Student: The target is a DUF6083 domain-containing protein from Streptomyces venezuelae, and the site spans helices and loops.

Its sequence is: MASVDGKDLWRTGQDESHPDTCPKCRLPWEPVPTDDHDWIMLEPDFSSPAHTVPPRQRWYLRQGWAVQDDSCPKPGQQCRIPHALACPDQELPDLWRWLTALRKDNLRKAQRLF

The starting antibody Fv is: VH: QVQLVQSGAEVKKPGASVKVSCKASGYTFTSYSISWVRQAPGQGLEWMGVIYKEGVTQYAQKLQGRVTMTTDTSTSTAYMELRSLRSDDTAVYYCARDDHLGADVWGQGTTVTVSS VL: DIQMTQSPSSLSASVGDRVTITCRASEDVKLFLSWYQQKPGKAPKLLIYAFYEPHTGVPSRFSGSGSGTDFTLTISSLQPEDFATYYCQQLKSPRTFGQGTKLEIK

In silico complex, binder last:
Amino acid sequence: MASVDGKDLWRTGQDESHPDTCPKCRLPWEPVPTDDHDWIMLEPDFSSPAHTVPPRQRWYLRQGWAVQDDSCPKPGQQCRIPHALACPDQELPDLWRWLTALRKDNLRKAQRLF
Amino acid sequence: QVQLVQSGAEVKKPGASVKVSCKASGYTFTSYSISWVRQAPGQGLEWMGVIYKEGVTQYAQKLQGRVTMTTDTSTSTAYMELRSLRSDDTAVYYCARDDHLGADVWGQGTTVTVSS
Amino acid sequence: DIQMTQSPSSLSASVGDRVTITCRASEDVKLFLSWYQQKPGKAPKLLIYAFYEPHTGVPSRFSGSGSGTDFTLTISSLQPEDFATYYCQQLKSPRTFGQGTKLEIK
Repeated sequence: MASVDGKDLWRTGQDESHPDTCPKCRLPWEPVPTDDHDWIMLEPDFSSPAHTVPPRQRWYLRQGWAVQDDSCPKPGQQCRIPHALACPDQELPDLWRWLTALRKDNLRKAQRLF
Repeated sequence: QVQLVQSGAEVKKPGASVKVSCKASGYTFTSYSISWVRQAPGQGLEWMGVIYKEGVTQYAQKLQGRVTMTTDTSTSTAYMELRSLRSDDTAVYYCARDDHLGADVWGQGTTVTVSS
Repeated sequence: DIQMTQSPSSLSASVGDRVTITCRASEDVKLFLSWYQQKPGKAPKLLIYAFYEPHTGVPSRFSGSGSGTDFTLTISSLQPEDFATYYCQQLKSPRTFGQGTKLEIK
């Protein structure tokens, strides 16, 4: 494998080679491994009623892995979302009303870091 | 204009059932959930349940087993049925359009009186 | 269920006063907190969603703040039409209202 420990650590879930913050907005994000040995950067410490999130944006933590499930959620079921949707510095259209509120809240947090 | 119009007042005896209708207009009915909220005389708001835009329901725990919420998408109408009525079910019943951030449009309310 | 506790239960104030009403959740509700105004005989009206976003048409004197479990509705300069009952609601899971705060003329 490439670099001494970086690639093996990456594939075993160690995050020494992962950035701790979003390179665009500089807020913390949460790297979580996916079941195909890749990573998703989740919005940290945030869960939403799954019914408020489009099916392809719903992420669930299962046994330390991030998985997608676009089946109809159970009543009251919670899910996670990608940080990219909540990043105030992403050039994305407004996708739904509460996402706009979350992005504005994150902008205020990022501005306090100045 | 977005509007929710509810069925008229009902007087019922204990043990009966009531079914309140809530007709929506001015928006895409299937894009929003419908919450039902009631308010007993002189008291605060009590959330009863929601029917999600996908058709699944979630009810307040104290009402589980006595309440059924349905929709008819062909008529843009939501329904709430409350069974085995008791005198403490006397209240104004509201439907409200719900996007999981807030209830931004409310029906006018339906008074249900349960008395012997 | 997540319990919502409002404080105070009632409040007397004069026109022009600054008023604050608080709402505490039994657990973190994130963005899923809304505030409503209700006048006697009328359906509630949404004032604030996502704990701080004013709903369309809400006067600028109404503002929301807070985080996590502790939330505040502020009316910066009370007007005659603001005398009403105010409710918070969490919408994370399921949905629960606070018990209400009745704002009366002093």

What does the site offer?

Tutor: Target F46, P49, W98 and L102 offer nonpolar surface, alongside polar H51 and charged D45, R97, K104, D105 and R108. Every structure and binding effect we discuss is computed, not measured. Numbering is sequential along each chain; binder residues carry VH or VL, and the rest are the target's.

Student: With the starting design as the parent, what does VH K53M do?

Tutor: It ranks about the same, so the parent stays. Lysine only grazes H51, and methionine grazes H51 and W96, suggesting a peripheral position.

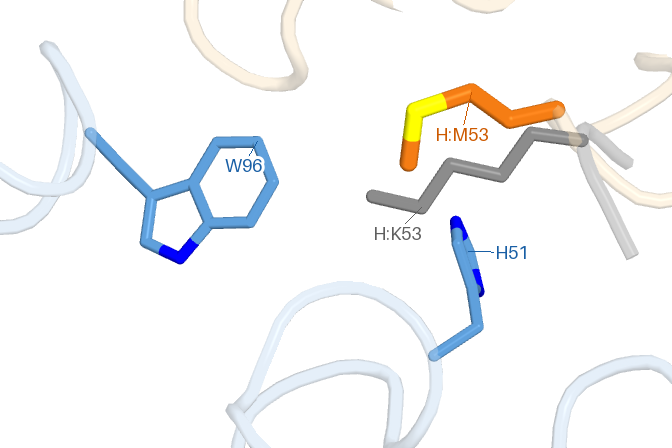
VH K53M, with the old side chain gray, the new one orange, and target H51 and W96 blue. Only one of the repeated predictions is pictured each time, with dashes for its possible hydrogen bonds; the description keeps to bonds found in a majority of the models.

Student: What about VH Y52N with VL E53S/S93N?

Tutor: That is a large predicted loss. In the parent, VH Y52 rests against H51, VL E53 forms a salt bridge with K104, and VL S93 skims G76 and Q78. The candidate cannot be placed reliably, leaving its contacts unknown.

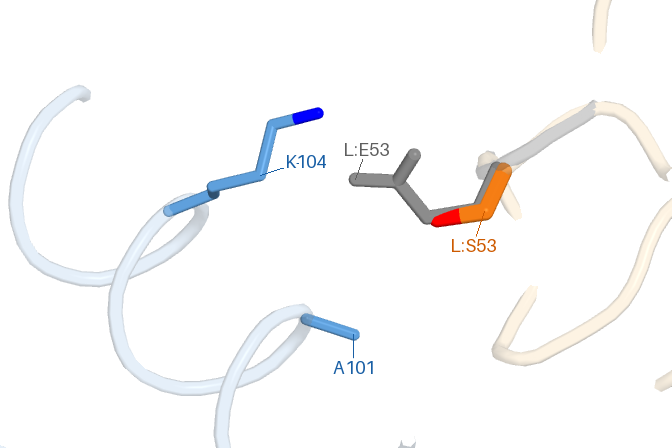
VL E53S, overlaid on the parent's pose, near target A101 and K104.

Student: And VH Y52N alone?

Tutor: It ranks far lower, with no dependable pose, so this change suffices for a loss. Asparagine probably cannot replace the broad ring lying against H51.

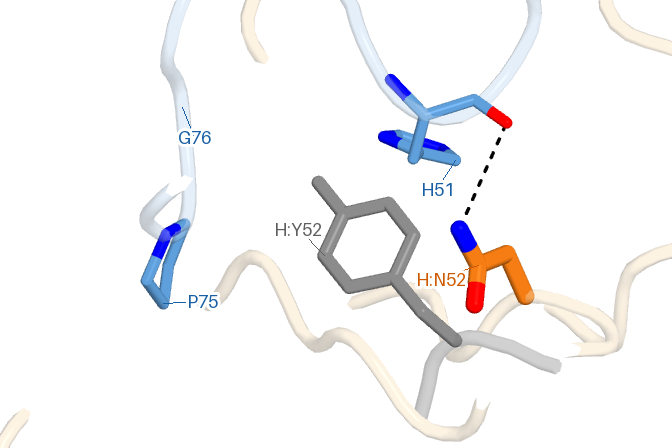
VH Y52N beside target H51, P75 and G76.

Student: How does VH Y52R/E54D fare?

Tutor: The modelled interface deteriorates sharply. Both original residues engage H51, tyrosine by packing and glutamate by a hydrogen bond. The new arrangement is uncertain, but removing the ring and shortening the acid may undo that grip.

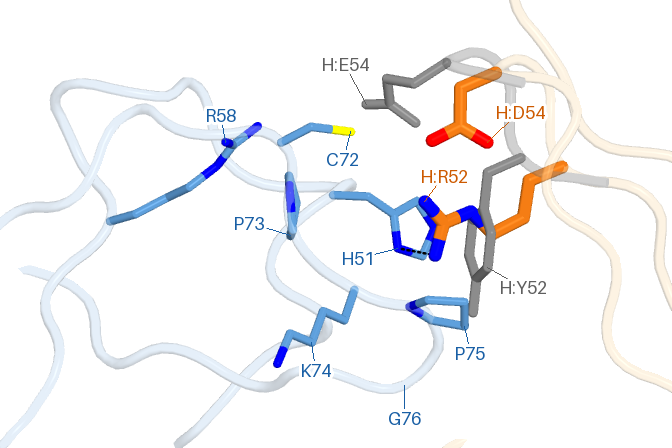
VH Y52R/E54D near target H51, R58 and P75.

Student: What happens with VH E54K/V56Q/L101V?

Tutor: It is expected to hurt. In the parent, VH E54 bonds to H51, VH V56 brushes H51, C72 and P73, and VH L101 lies against R97 and W98. Charge reversal is a plausible cause, but three changes and an unresolved pose leave that open.

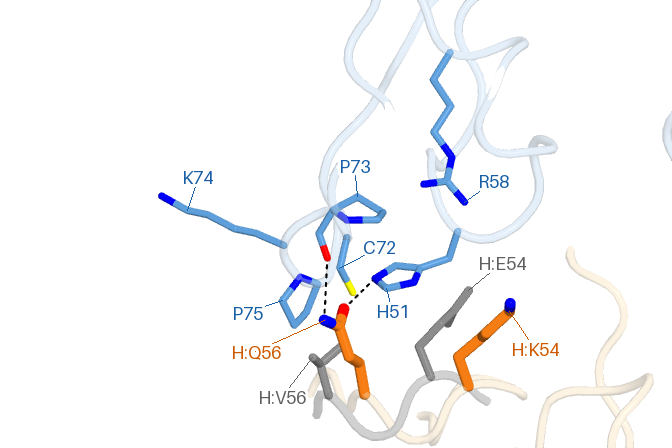
VH E54K/V56Q near target H51, C72 and P73.

Student: And VL S93L?

Tutor: This candidate ranks far lower and has no convincing placement. Serine's faint contacts with G76 and Q78 hardly explain that; perhaps bulky leucine fits poorly beside this loop.

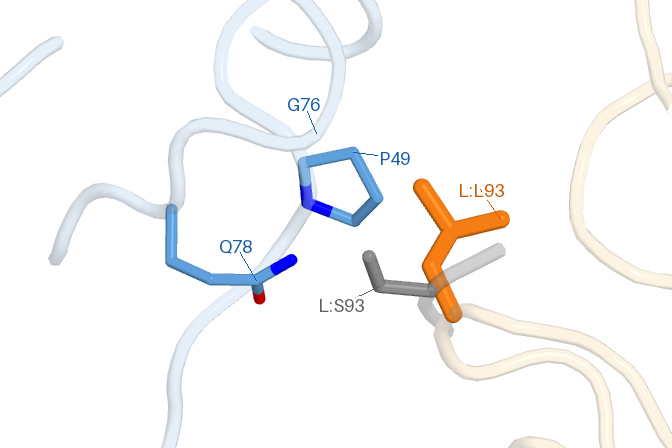
VL S93L beside target P49, G76 and Q78.

Student: What of VH T57V with VL L31Y/Y49W?

Tutor: It gives a predicted loss. Originally VH T57 grazes P75, VL L31 meets F46 and L102, and framework VL Y49 leans on R97. Larger rings might crowd the interface, though the model is too uncertain to show it.

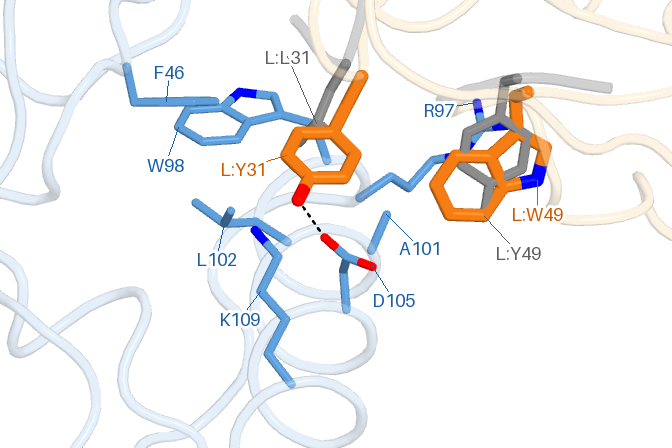
VL L31Y/Y49W among target F46, R97 and L102.

Student: How about VL F32V?

Tutor: It is expected to hurt badly. Phenylalanine covers F46, S48 and P49, while valine yields no trustworthy pose. A short, branched side chain probably cannot span that patch, despite being hydrophobic.

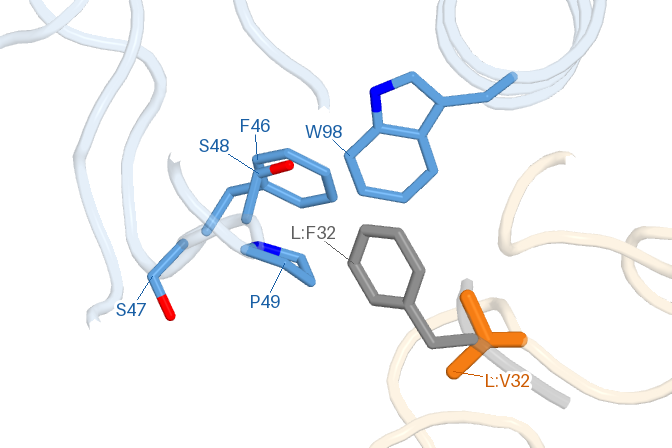
VL F32V facing target F46, S48, P49 and W98.

Student: And VH Q58N/H100S with VL Y49D?

Tutor: The predicted loss is large. The parent sets VH Q58 against P75, VH H100 against T52 and VL Y49 against R97. All three replacements are smaller and may surrender packing, but their positions cannot be established.

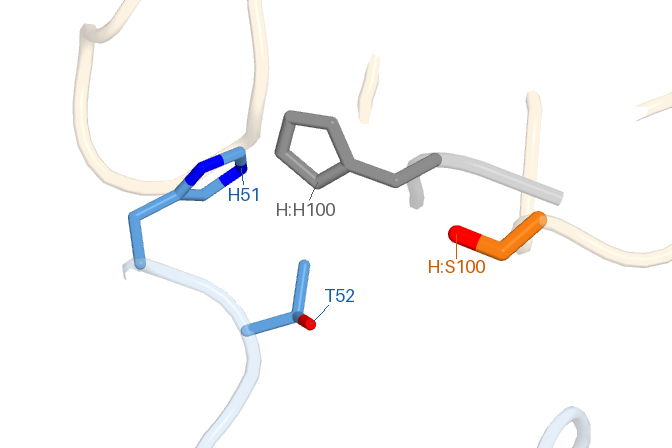
VH H100S near target H51 and T52.

Student: What comes of VH K53S with VL A50L/Y52I?

Tutor: The modelled interface deteriorates greatly, leaving no credible pose. In the parent, VL Y52 hydrogen-bonds to the backbone of A101 and D105 and presses against D105 and R108, while VL A50 just reaches A101. Losing the ring or adding bulk nearby could be responsible.

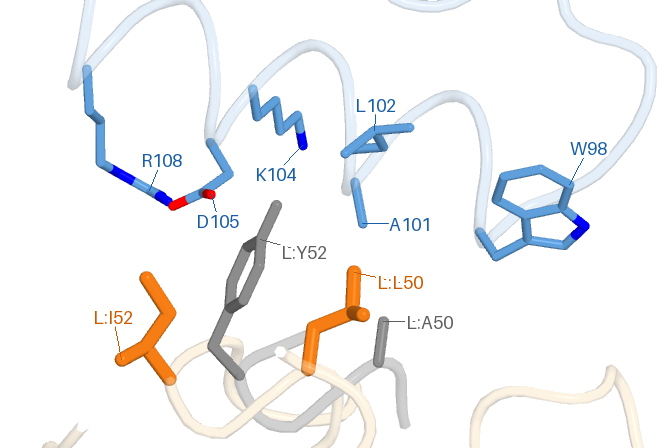
VL A50L/Y52I alongside target A101, D105 and R108.

Student: What about VL K30F/L31I/Y52F?

Tutor: It ranks higher and becomes the parent. VL F30 lies against D45 and F46, giving up lysine's salt bridge and hydrogen bond to D45. VL I31 keeps L102 and trades F46 for W98 and A101. VL F52 loses tyrosine's backbone bonds but packs along K104, D105 and R108. Elsewhere, VL K92 gains a hydrogen bond to S47. Nonpolar fit seems to outweigh the lost polar bonds, which compete with water, though no single change can take the credit.

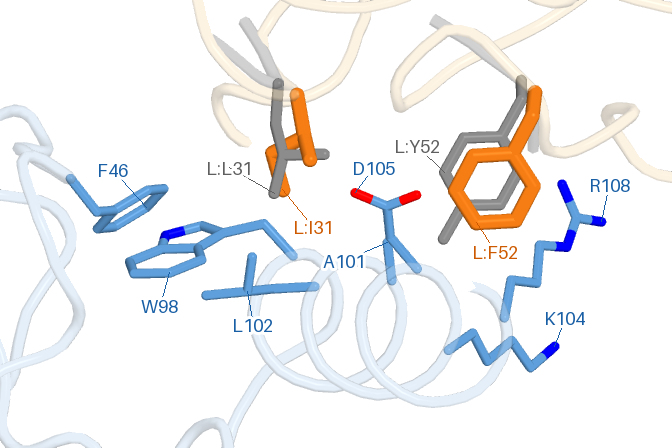
VL L31I/Y52F among target W98, A101, L102, K104 and D105.

Student: And VH H100D on that parent?

Tutor: That is a predicted gain, and it carries forward. Histidine contacts P49 and T52; aspartate keeps only T52. Meanwhile VH D99 adds packing against R97, and VL K92 a hydrogen bond to Q78. The smaller, acidic residue may let its surroundings settle better.

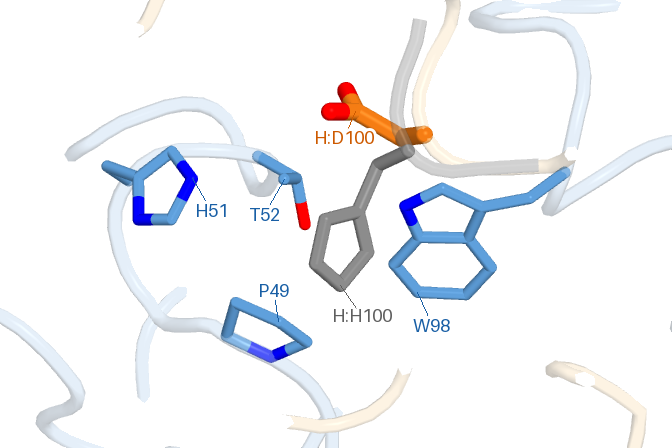
VH H100D near target P49, H51 and T52.

Student: How does VH Y52I with VL I31L do?

Tutor: It ranks lower. VH I52 still meets H51, while VL L31 picks up F46 and drops D105. Contacts also appear elsewhere, including a hydrogen bond from VH D100 to H51, so they do not readily explain the result. H51 may prefer a flat aromatic partner, but neither change is isolated.

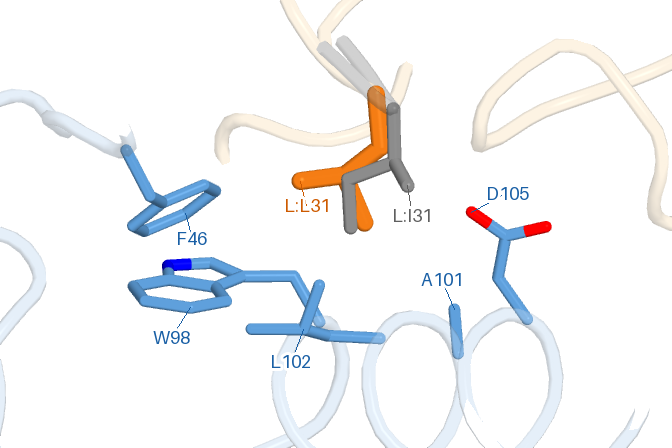
VL I31L among target F46, W98, L102 and D105.

Student: What does VH V56T/L101V do?

Tutor: The modelled interface improves, making this the parent. VH T56 gives up valine's packing against P75 and only brushes H51 and C72; VH V101 retains leucine's partners, R97 and W98. Threonine may suit an exposed edge, or valine fit more neatly, but the contacts do not settle it. VH L101V also appears in an earlier losing candidate, so a combination's result need not apply to each member.

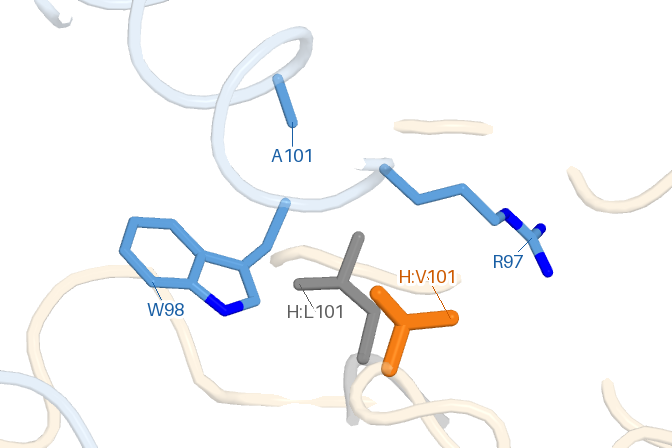
VH L101V beside target R97, W98 and A101.

Student: And VL F32G?

Tutor: A large predicted loss follows. The ring spans F46, S48, P49 and W98, whereas glycine scarcely reaches W98. As with valine, the likely problem is an unfilled nonpolar patch.

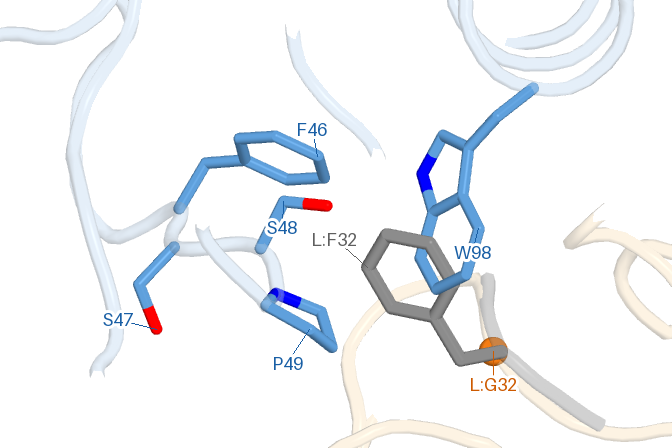
VL F32G facing target F46, S48, P49 and W98.

Student: What about VL F52M?

Tutor: It is expected to hurt. Phenylalanine lies across A101, K104 and D105, but methionine holds only K104. A rigid ring probably covers this helix face better than a flexible chain.

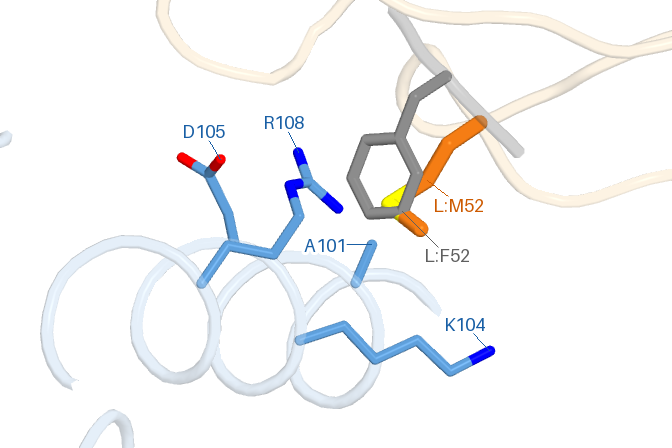
VL F52M alongside target A101, K104 and D105.

Student: And VL F51L?

Tutor: The candidate ranks lower. Phenylalanine rests against D105, while leucine makes no lasting target contact, presumably because it lacks the reach.

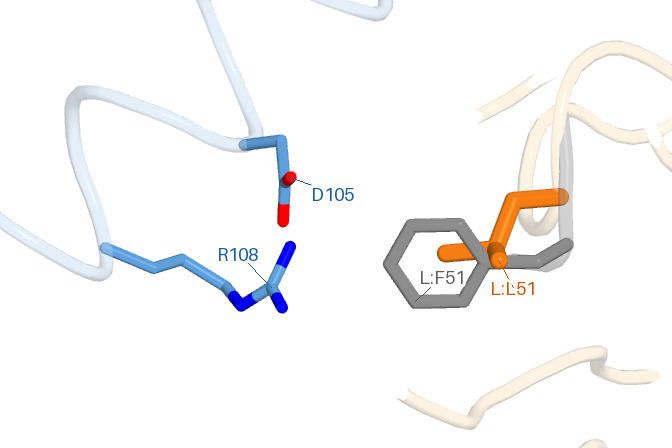
VL F51L near target D105 and R108.

Student: Which design comes out best overall?

Tutor: The one combining VH V56T/H100D/L101V with VL K30F/L31I/Y52F. It ranks far above the start, with a confidently predicted interface.

Its sequence is: VH: QVQLVQSGAEVKKPGASVKVSCKASGYTFTSYSISWVRQAPGQGLEWMGVIYKEGTTQYAQKLQGRVTMTTDTSTSTAYMELRSLRSDDTAVYYCARDDDVGADVWGQGTTVTVSS VL: DIQMTQSPSSLSASVGDRVTITCRASEDVFIFLSWYQQKPGKAPKLLIYAFFEPHTGVPSRFSGSGSGTDFTLTISSLQPEDFATYYCQQLKSPRTFGQGTKLEIK

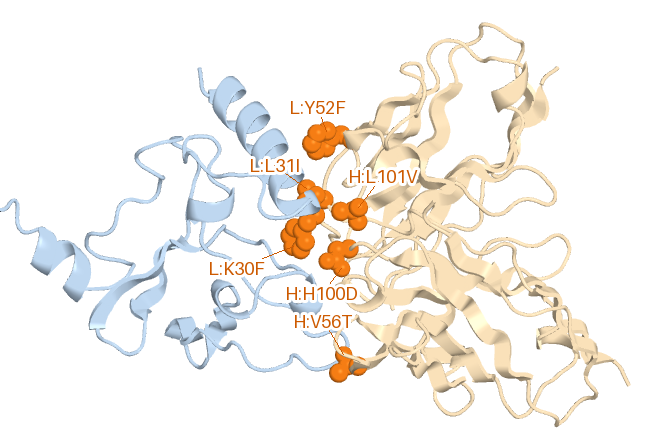
The whole final complex, with the target pale blue, the binder pale orange and side chains differing from the start as orange spheres.

Student: So what does this target want from a binder?

Tutor: The predictions favor aromatic rings at VH 52 against H51, VL 32 over F46, P49 and W98, and VL 51 and 52 along the helix bearing D105. Single changes support each, as they do aspartate over histidine at VH 100. VL F30 and VL I31 on the nonpolar patch, compact VH V101 against R97 and W98, and polar VH T56 are supported only in combination.

The best model also keeps acidic partners: VH E54 for H51, VH D99 for R97 and VL E53 for K104, though none is tested alone. The predictions argue against swapping the key rings for smaller or flexible side chains, even hydrophobic ones, and against leucine at VL 93.